The target is a DNA-binding protein from Bacillota, and the sequence used here may be just one domain of it. The site is a patch where two of its loops run into helices, offering exposed backbone, small nonpolar surfaces and long, positively charged side chains.

Target sequence: MDKRTVFPKGLAQPALRALEGAGLRSLEDLKGISEKDLMALHGIGKRAIETLKAAMEEKGLSFKADS

The starting design was an 84-residue minibinder: NSKKLSEDNLKDIIEAAMEEVGDAIEEEVDAYTKEVEKLIKKKGIKALTKKGFVKALMKVLKDYAGYDEKDLKKVQKKALRLLQ

This is the structural model for those sequences.
Amino acid sequence: MDKRTVFPKGLAQPALRALEGAGLRSLEDLKGISEKDLMALHGIGKRAIETLKAAMEEKGLSFKADS
Amino acid sequence: NSKKLSEDNLKDIIEAAMEEVGDAIEEEVDAYTKEVEKLIKKKGIKALTKKGFVKALMKVLKDYAGYDEKDLKKVQKKALRLLQ
């Protein structure tokens, strides 16, 4: 729960736990992970992906390039 | 609390069941409710049953929201209890 300070609304508990478990604490941290690898995290569903992609685009940030 | 399943109270039932996993945030519940409604509409709302609704909810929470089996079982149990 405490890792939601910079993440947007619309993230369920499993997504927040997955992000914390991967050491991802903010949208800026998501620049270090590819979308493919983010989707592979246990607890990341379609809603979390949609929400994080929209938030990244809004702030002009990009995920790491897929391999 | 016993609640009768109808199109008008799907959100209320989902919200109450989601309290079991601490995710009764209105925006989240709204999103899940819309996804459940989409599934029910594709299958015809006239077949709305307790089991059918719970199956749709579990599918949305698993695929759309990403909940694991332990959390899904908690929500499922609560939803079934609410509908008795």

All the structures and binding effects described here are computed predictions, and none was measured in an experiment.

In the starting complex, the binder's Y64, on its third helix, lay against the target's K46 and R47, made backbone-to-backbone hydrogen bonds with them and hydrogen-bonded to the target's E50. Its neighbor D63 also bonded to the backbone of the target's K46. From the second helix, A31 rested on the target's R47. In the binder's loops, Y67 covered the target's A12 and P14, and D23 leaned on the target's Q13. Each design below was made by editing the best binder so far, called the parent, and was ranked against it.

The first design combined Y32->F and G66->D, and it ranked far lower than the parent. Y32, on the second helix, had only grazed the target's A12 and R47, while G66 sat in a loop just within reach of the target's P14, G43 and G45. The edited binder could not be placed on the target with confidence, so it had no new contacts to read. Glycine fits tight spaces and unusual backbone angles, and an aspartate may have been too much for that spot, though the lost hydroxyl at 32 could also have mattered.

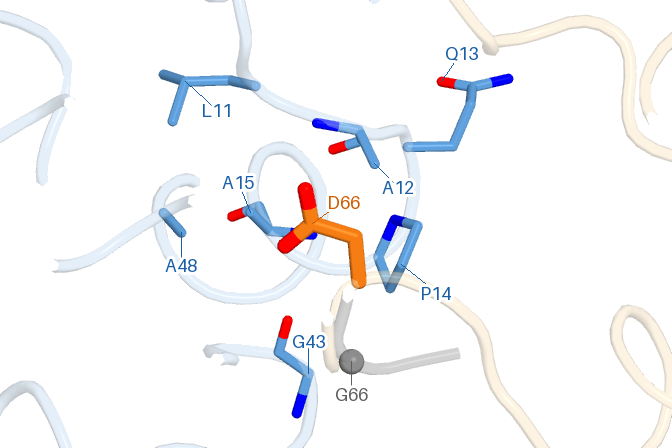
G66->D near the target's A12, P14 and G43, with the old side chain in gray, the new one in orange and target residues in blue. Each close-up shows one of several predicted models, with close polar atoms joined by dashes; the text goes by what most predictions agree on, which may be fewer bonds.

Next came I25->V with E27->D, a pair that ranked lower. I25, in the loop before the second helix, had no consistent contact, and E27, on that helix, brushed the target's K9 and R47. Each edit shortened a side chain by one carbon, yet the binding pose became uncertain. Such faint contacts do little to explain the drop.

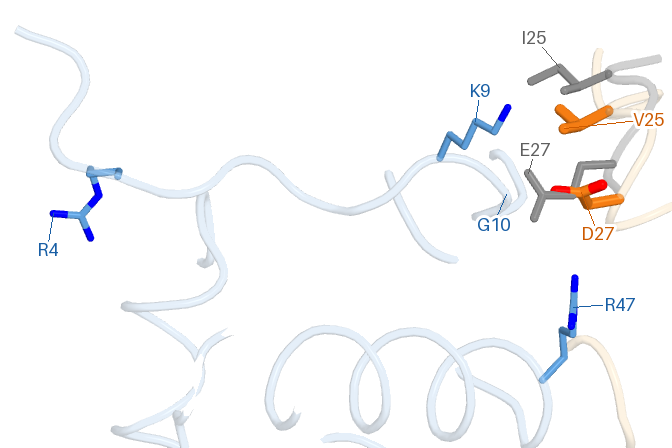
E27->D and I25->V, with the target's K9, G10 and R47.

A design carrying D12->E, D23->E and D71->W also ranked lower. Of these binder residues, only D23 had been in steady contact, against the target's Q13. D12 on the first helix and D71 on the fourth had no regular partner. With no reliable model of the new complex, the loss could not be assigned to either longer acid or to the tryptophan.

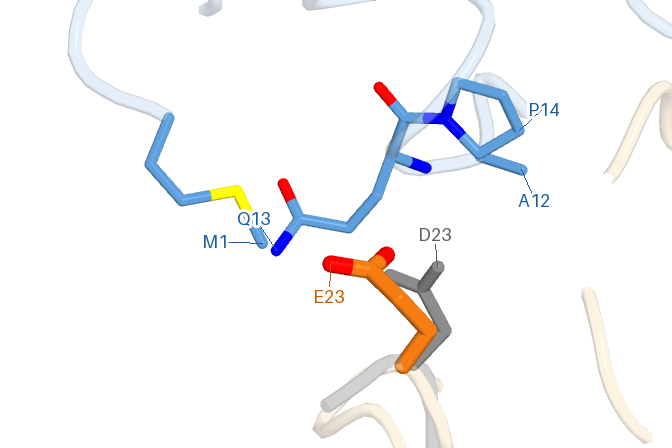
D23->E beside the target's A12, Q13 and P14.

I25->Y together with Y64->E ranked lower and left the docking unresolved. Position 25 had no steady contact to lose, but Y64 had many. A glutamate might seem a good match for the target's K46 and R47, but it has no ring to lay against their long carbon chains, and it would bring a negative charge toward the target's E50. That makes position 64 the likelier cause.

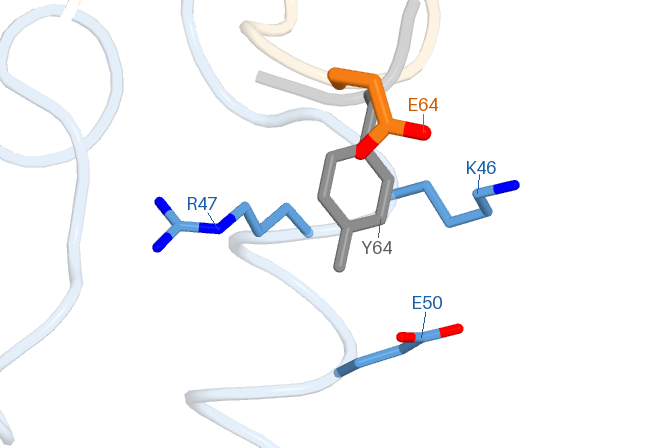
Y64->E with the target's K46, R47 and E50.

Pairing Y32->W with D71->L put the design far below the parent. Y32 had made only glancing contact with the target's A12 and R47, D71 had made none that lasted, and the variant found no convincing pose. Both replacements tried at 32 lacked tyrosine's hydroxyl, which might matter near an arginine, but each had come with a second edit.

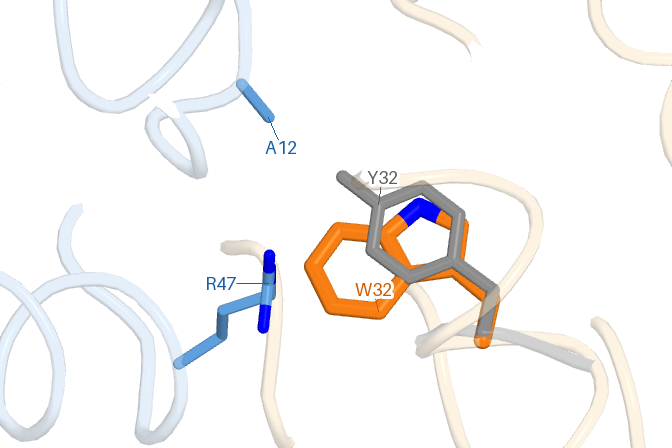
Y32->W near the target's A12 and R47.

The trio E28->K, A31->G and D63->K ranked far lower. E28, on the second helix, had skimmed the target's G10, L11, A12 and R47. A31 had rested on that same arginine, and D63 had bonded to the backbone of the target's K46. No trustworthy complex emerged. Turning two acids into lysines probably suited this positive surface poorly, and glycine both removed a packing methyl group and may have loosened the helix.

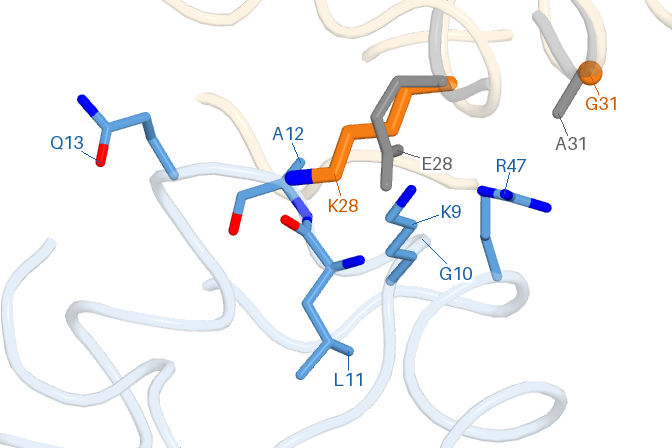
E28->K and A31->G, with the target's G10, A12 and R47.

With D23->E and E28->N, the design ranked higher. Where E28 had merely brushed the surface, N28 hydrogen-bonded to the backbone of the target's G10 and to the target's R47, linking the two sides of the site. Asparagine's short amide can both donate and accept hydrogen bonds, which suits a position between exposed backbone and an arginine. E23, meanwhile, gave up the aspartate's packing on the target's Q13 and only grazed the target's A12. The contacts point to N28 as the source of the gain, although it was not tested alone. Both edits were carried into the new parent.

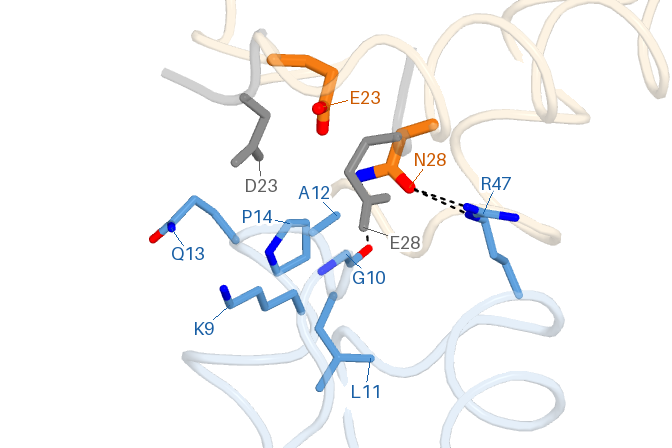
E28->N and D23->E, with the target's G10, A12, Q13 and R47.

E27->R plus Y67->F ranked far lower. In the parent, E27 lightly touched the target's R47 and Y67 lay on the target's P14, while the variant's position was too uncertain to interpret. An arginine at 27 would put like charges close together. Phenylalanine kept the ring at 67, so any harm there would presumably trace to the missing hydroxyl.

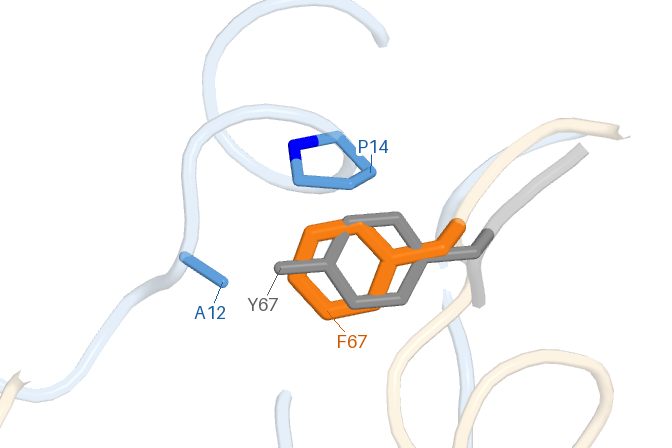
Y67->F next to the target's A12 and P14.

I25->Y, D71->W and K74->P came together in a design that ranked far higher. In this parent, I25 had settled against the target's G10, and the larger tyrosine spread across both K9 and G10. D71 had formed a salt bridge with the target's R17, which the tryptophan traded for packing on the target's Q13 and P14. Flat rings suit such surfaces, since glycine leaves its backbone open and proline offers a nonpolar face. Position 74, on the fourth helix, had no steady contact before or after, so any effect of the proline was probably on the binder's own shape.

Elsewhere, Y64 now also packed against the target's E50, and the binder's K70 came close to the target's R17, a pairing of like charges. I25->Y and D71->W had each appeared earlier in a lower-ranked design, which shows how much an edit's result can depend on its companions and its parent. All three edits were kept.

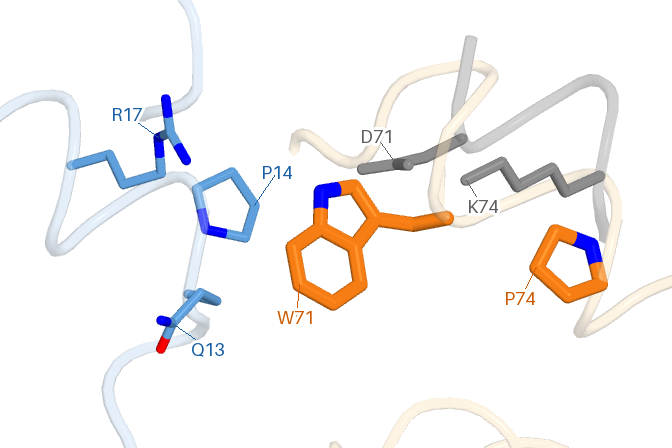
D71->W and K74->P, with the target's Q13, P14 and R17.

The combination Y25->M, Y64->L and K70->M fell far below the new parent and had no dependable pose. Methionine at 70 removed the positive charge near the target's R17, which ought to be welcome. But the design also lost the ring over the target's K9 and G10, and the ring against the target's K46, R47 and E50. Leucine cannot reproduce tyrosine's side-chain hydrogen bond, and nonpolar bulk was probably no substitute for these flat surfaces.

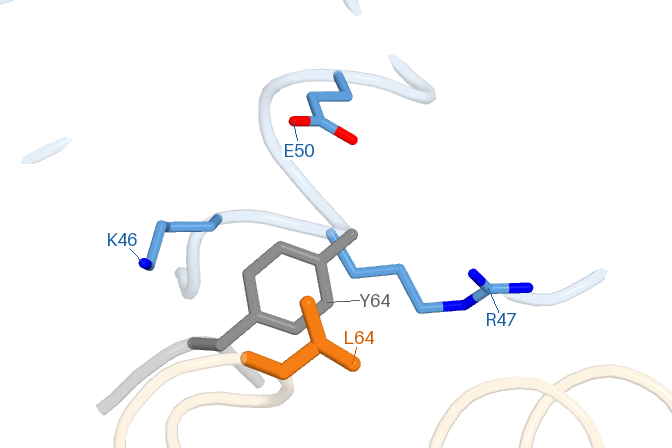
Y64->L with the target's K46, R47 and E50.

E23->V, Y25->R and G66->D ranked far lower as a set, and the binder's placement was unclear. In the current parent, E23 lay against the target's Q13 and hydrogen-bonded to its backbone, a bond that valine's side chain cannot make. Arginine at 25 replaced a ring with a positive charge beside the target's K9. The aspartate at 66 may again have crowded the space by the target's P14, G43 and G45.

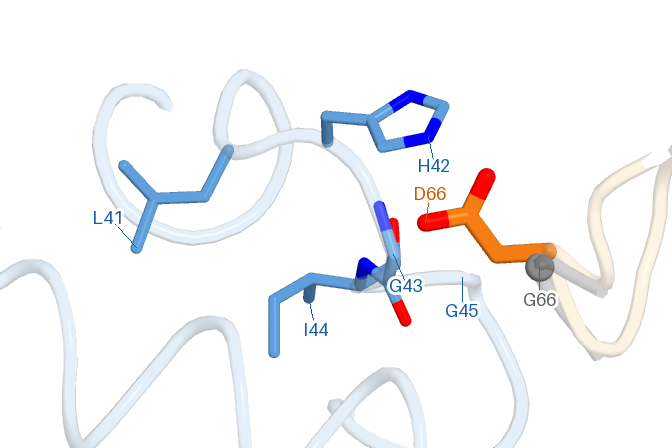
G66->D near the target's H42, G43 and G45.

Making Y25->D and W71->D gave a design that ranked lower. Here the new contacts could be read. The packing on the target's K9, G10, Q13 and P14 that the rings had supplied was gone, and neither aspartate found a steady partner, even with the target's K9 and R17 available in principle.

The rest of the interface shifted as well. N28 lost its bond to the target's G10, A31 came off the target's R47, and Y64 lost its hydrogen bond to the target's E50. In exchange, Y32 packed against and hydrogen-bonded to the target's R47, and D63 regained its backbone bond to the target's K46. This suggests that one or both rings helped seat the whole binder, in a way that opposite charge alone did not.

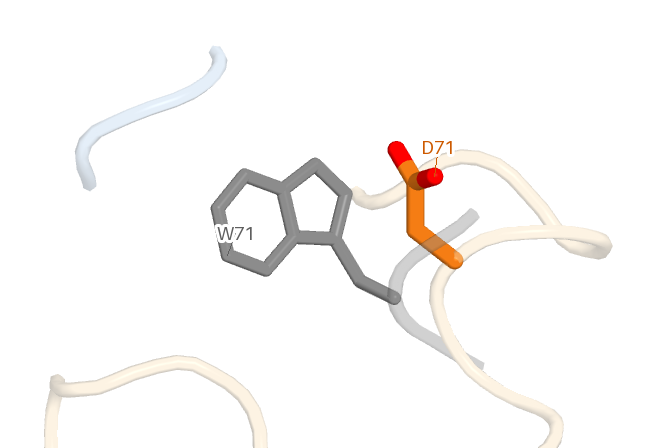
W71->D, with no target residue close enough to be drawn.

A far lower rank followed E23->K, E27->R and N28->L. In the parent, E23 bonded to the backbone of the target's Q13, E27 had a backbone hydrogen bond to the target's R47, and N28 bridged the target's G10 and R47. The variant could not be docked reliably. Two more positive charges would be repelled by this site, and leucine, though close to asparagine in size, has no polar group to make the bridge.

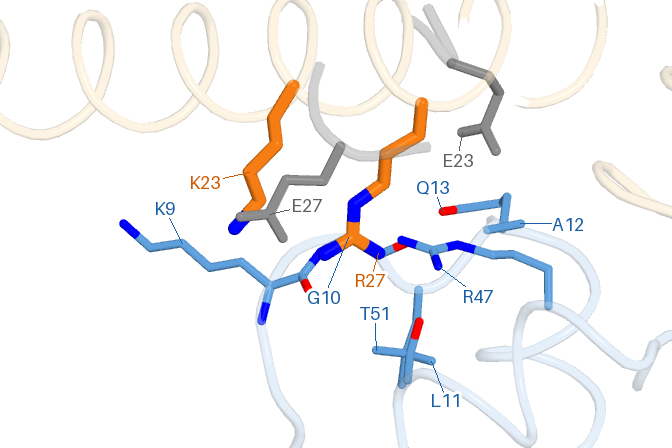
E23->K and E27->R, with the target's K9, Q13 and R47.

E27->L, A65->L and D68->E likewise ranked far lower, with no clear binding position. Besides E27's bond to the target's R47, the old contacts were light: A65, on the third helix, grazed the target's G43, G45 and R47, and D68, in the following loop, grazed the target's H42. A light contact need not mean spare room, and leucine at 65 may have held the binder away from the target's glycine-rich loop.

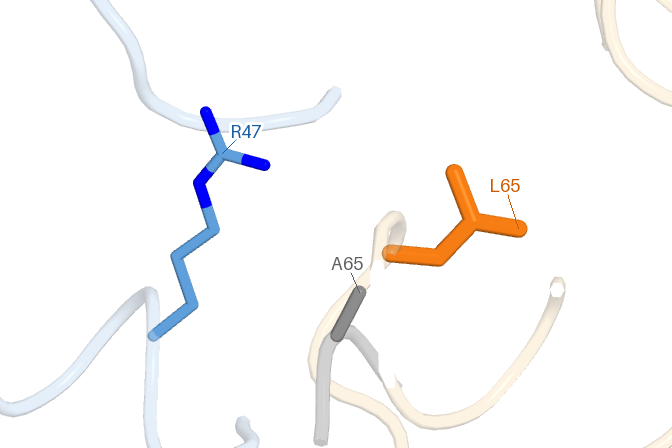
A65->L beside the target's R47.

The design with E23->M, E27->Q and N28->Q ranked far lower too, and its pose was undetermined. It removed the acids that sat by the target's Q13 and R47. Glutamine at 28 kept the amide but carried it one carbon farther out, possibly too far to join the target's G10 and R47 as asparagine had.

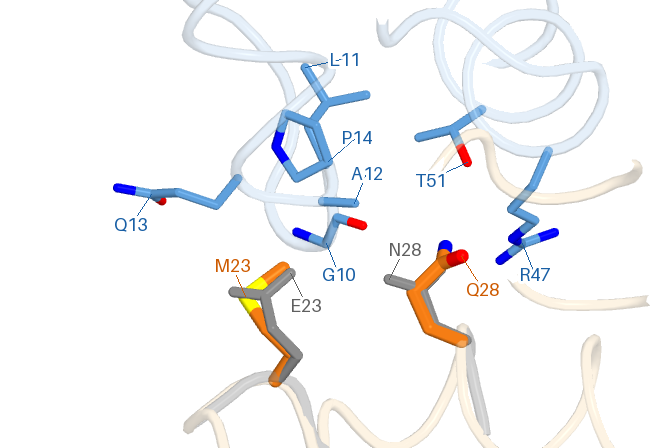
E23->M and N28->Q, with the target's G10, Q13 and R47.

Y25->L, E27->S and Y64->K produced a far lower rank and no credible complex. Both tyrosine rings were lost, along with the acid near the target's R47. A lysine at 64 could in principle pair with the target's E50, but it would also sit beside the target's K46 and R47. Acidic, aliphatic and basic replacements for Y64 had now all appeared in lower-ranked designs.

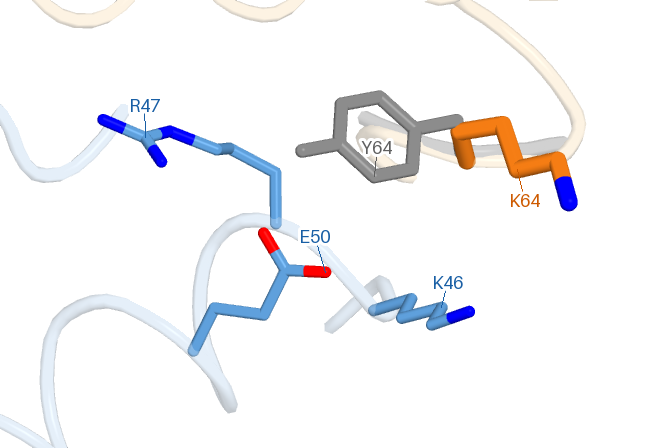
Y64->K with the target's K46, R47 and E50.

E7->F, I45->A and A79->V ranked higher. None of these binder positions, 7 and 45 in loops and 79 on the fourth helix, had a steady target contact before or after, so the contacts do not explain the gain. A change in the binder's own packing is one possibility. The design became the parent, with all three edits.

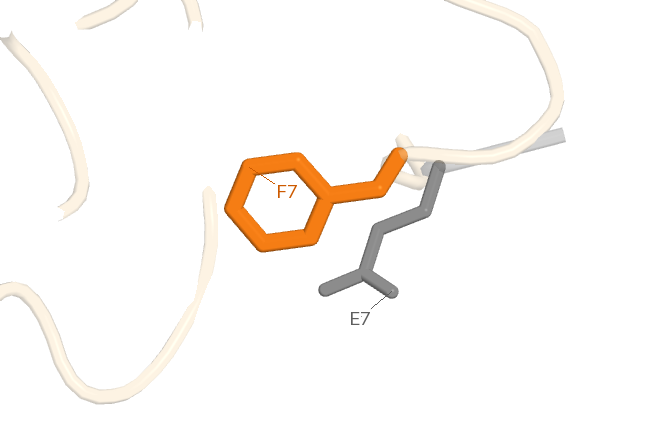
E7->F, with no target residue near enough to be shown.

With N28->D, A31->Q and Y67->L, the rank was far lower and the pose was in doubt. Aspartate matches asparagine's shape and could attract the target's R47, but it cannot donate a hydrogen bond, which may be what the backbone of the target's G10 needed. Glutamine put a long side chain where A31 had fitted against the target's R47, and leucine removed the ring that covered the target's A12 and P14.

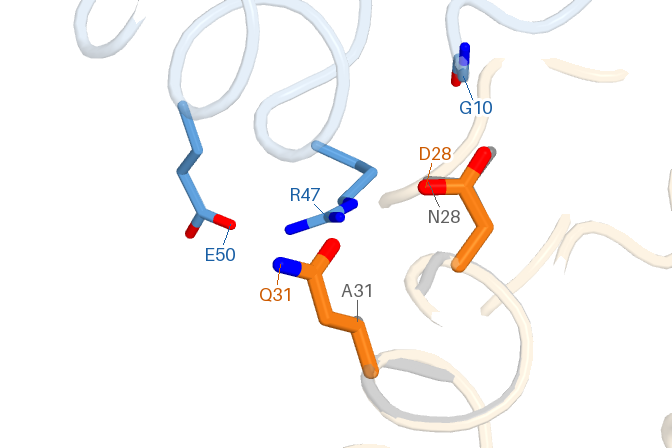
N28->D and A31->Q, with the target's G10, R47 and E50.

Y25->F, Y67->H and K70->H ranked far lower, again without a well-defined complex. Rings remained at the positions facing the target's K9 and G10 and its A12 and P14, and histidine should have eased the charge conflict with the target's R17. Both tyrosine hydroxyls were gone, however, and the ring at 67 was smaller and more polar. The parent's contacts do not reveal which change mattered.

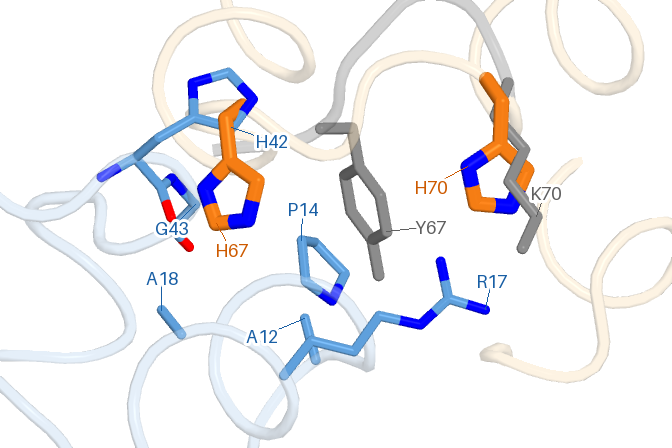
Y67->H and K70->H, with the target's A12, P14 and R17.

The best design overall was therefore the one that added E7->F, I45->A and A79->V to the earlier D23->E, E28->N, I25->Y, D71->W and K74->P. It ranked far higher than the starting binder, and its interface was predicted with confidence.

Final sequence: NSKKLSFDNLKDIIEAAMEEVGEAYEENVDAYTKEVEKLIKKKGAKALTKKGFVKALMKVLKDYAGYDEKWLKPVQKKVLRLLQ

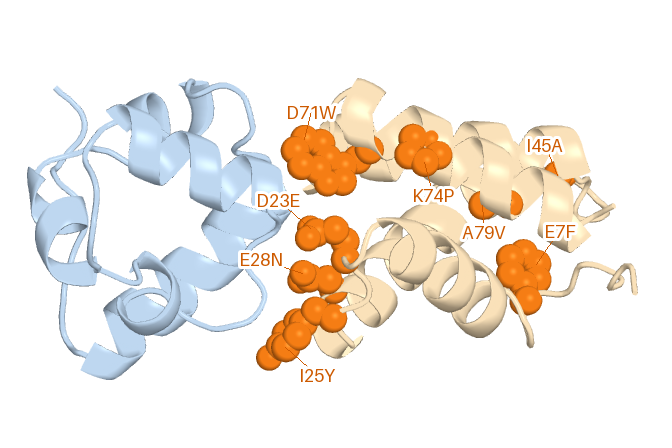
The whole final complex, with the target in pale blue, the binder in pale orange and the side chains that differ from the start as orange spheres.

For this target, the predictions favor aromatic rings spread across the site, with well-placed hydrogen bonds between them. On the binder, that means tyrosine at 64 against the target's K46, R47 and E50, tyrosine at 67 over its A12 and P14, tyrosine at 25 on its K9 and G10, and tryptophan at 71 on its Q13 and P14. They also favor a short, neutral amide at 28 to link the target's G10 and R47, a glutamate at 23 to reach the backbone of its Q13, and an alanine at 31 against its R47. E27, Y32, A65 and G66 appear best left as they are.

The predictions disfavor adding positive charge near the target's K9, K46 and R47, putting larger side chains in the small positions, and exchanging the rings for acids or aliphatic groups. The binder's K70 remained close to the target's R17, and whether removing that charge alone would help is unknown. Every design changed several residues at once, so these preferences are inferred from combinations and are less certain for any single position.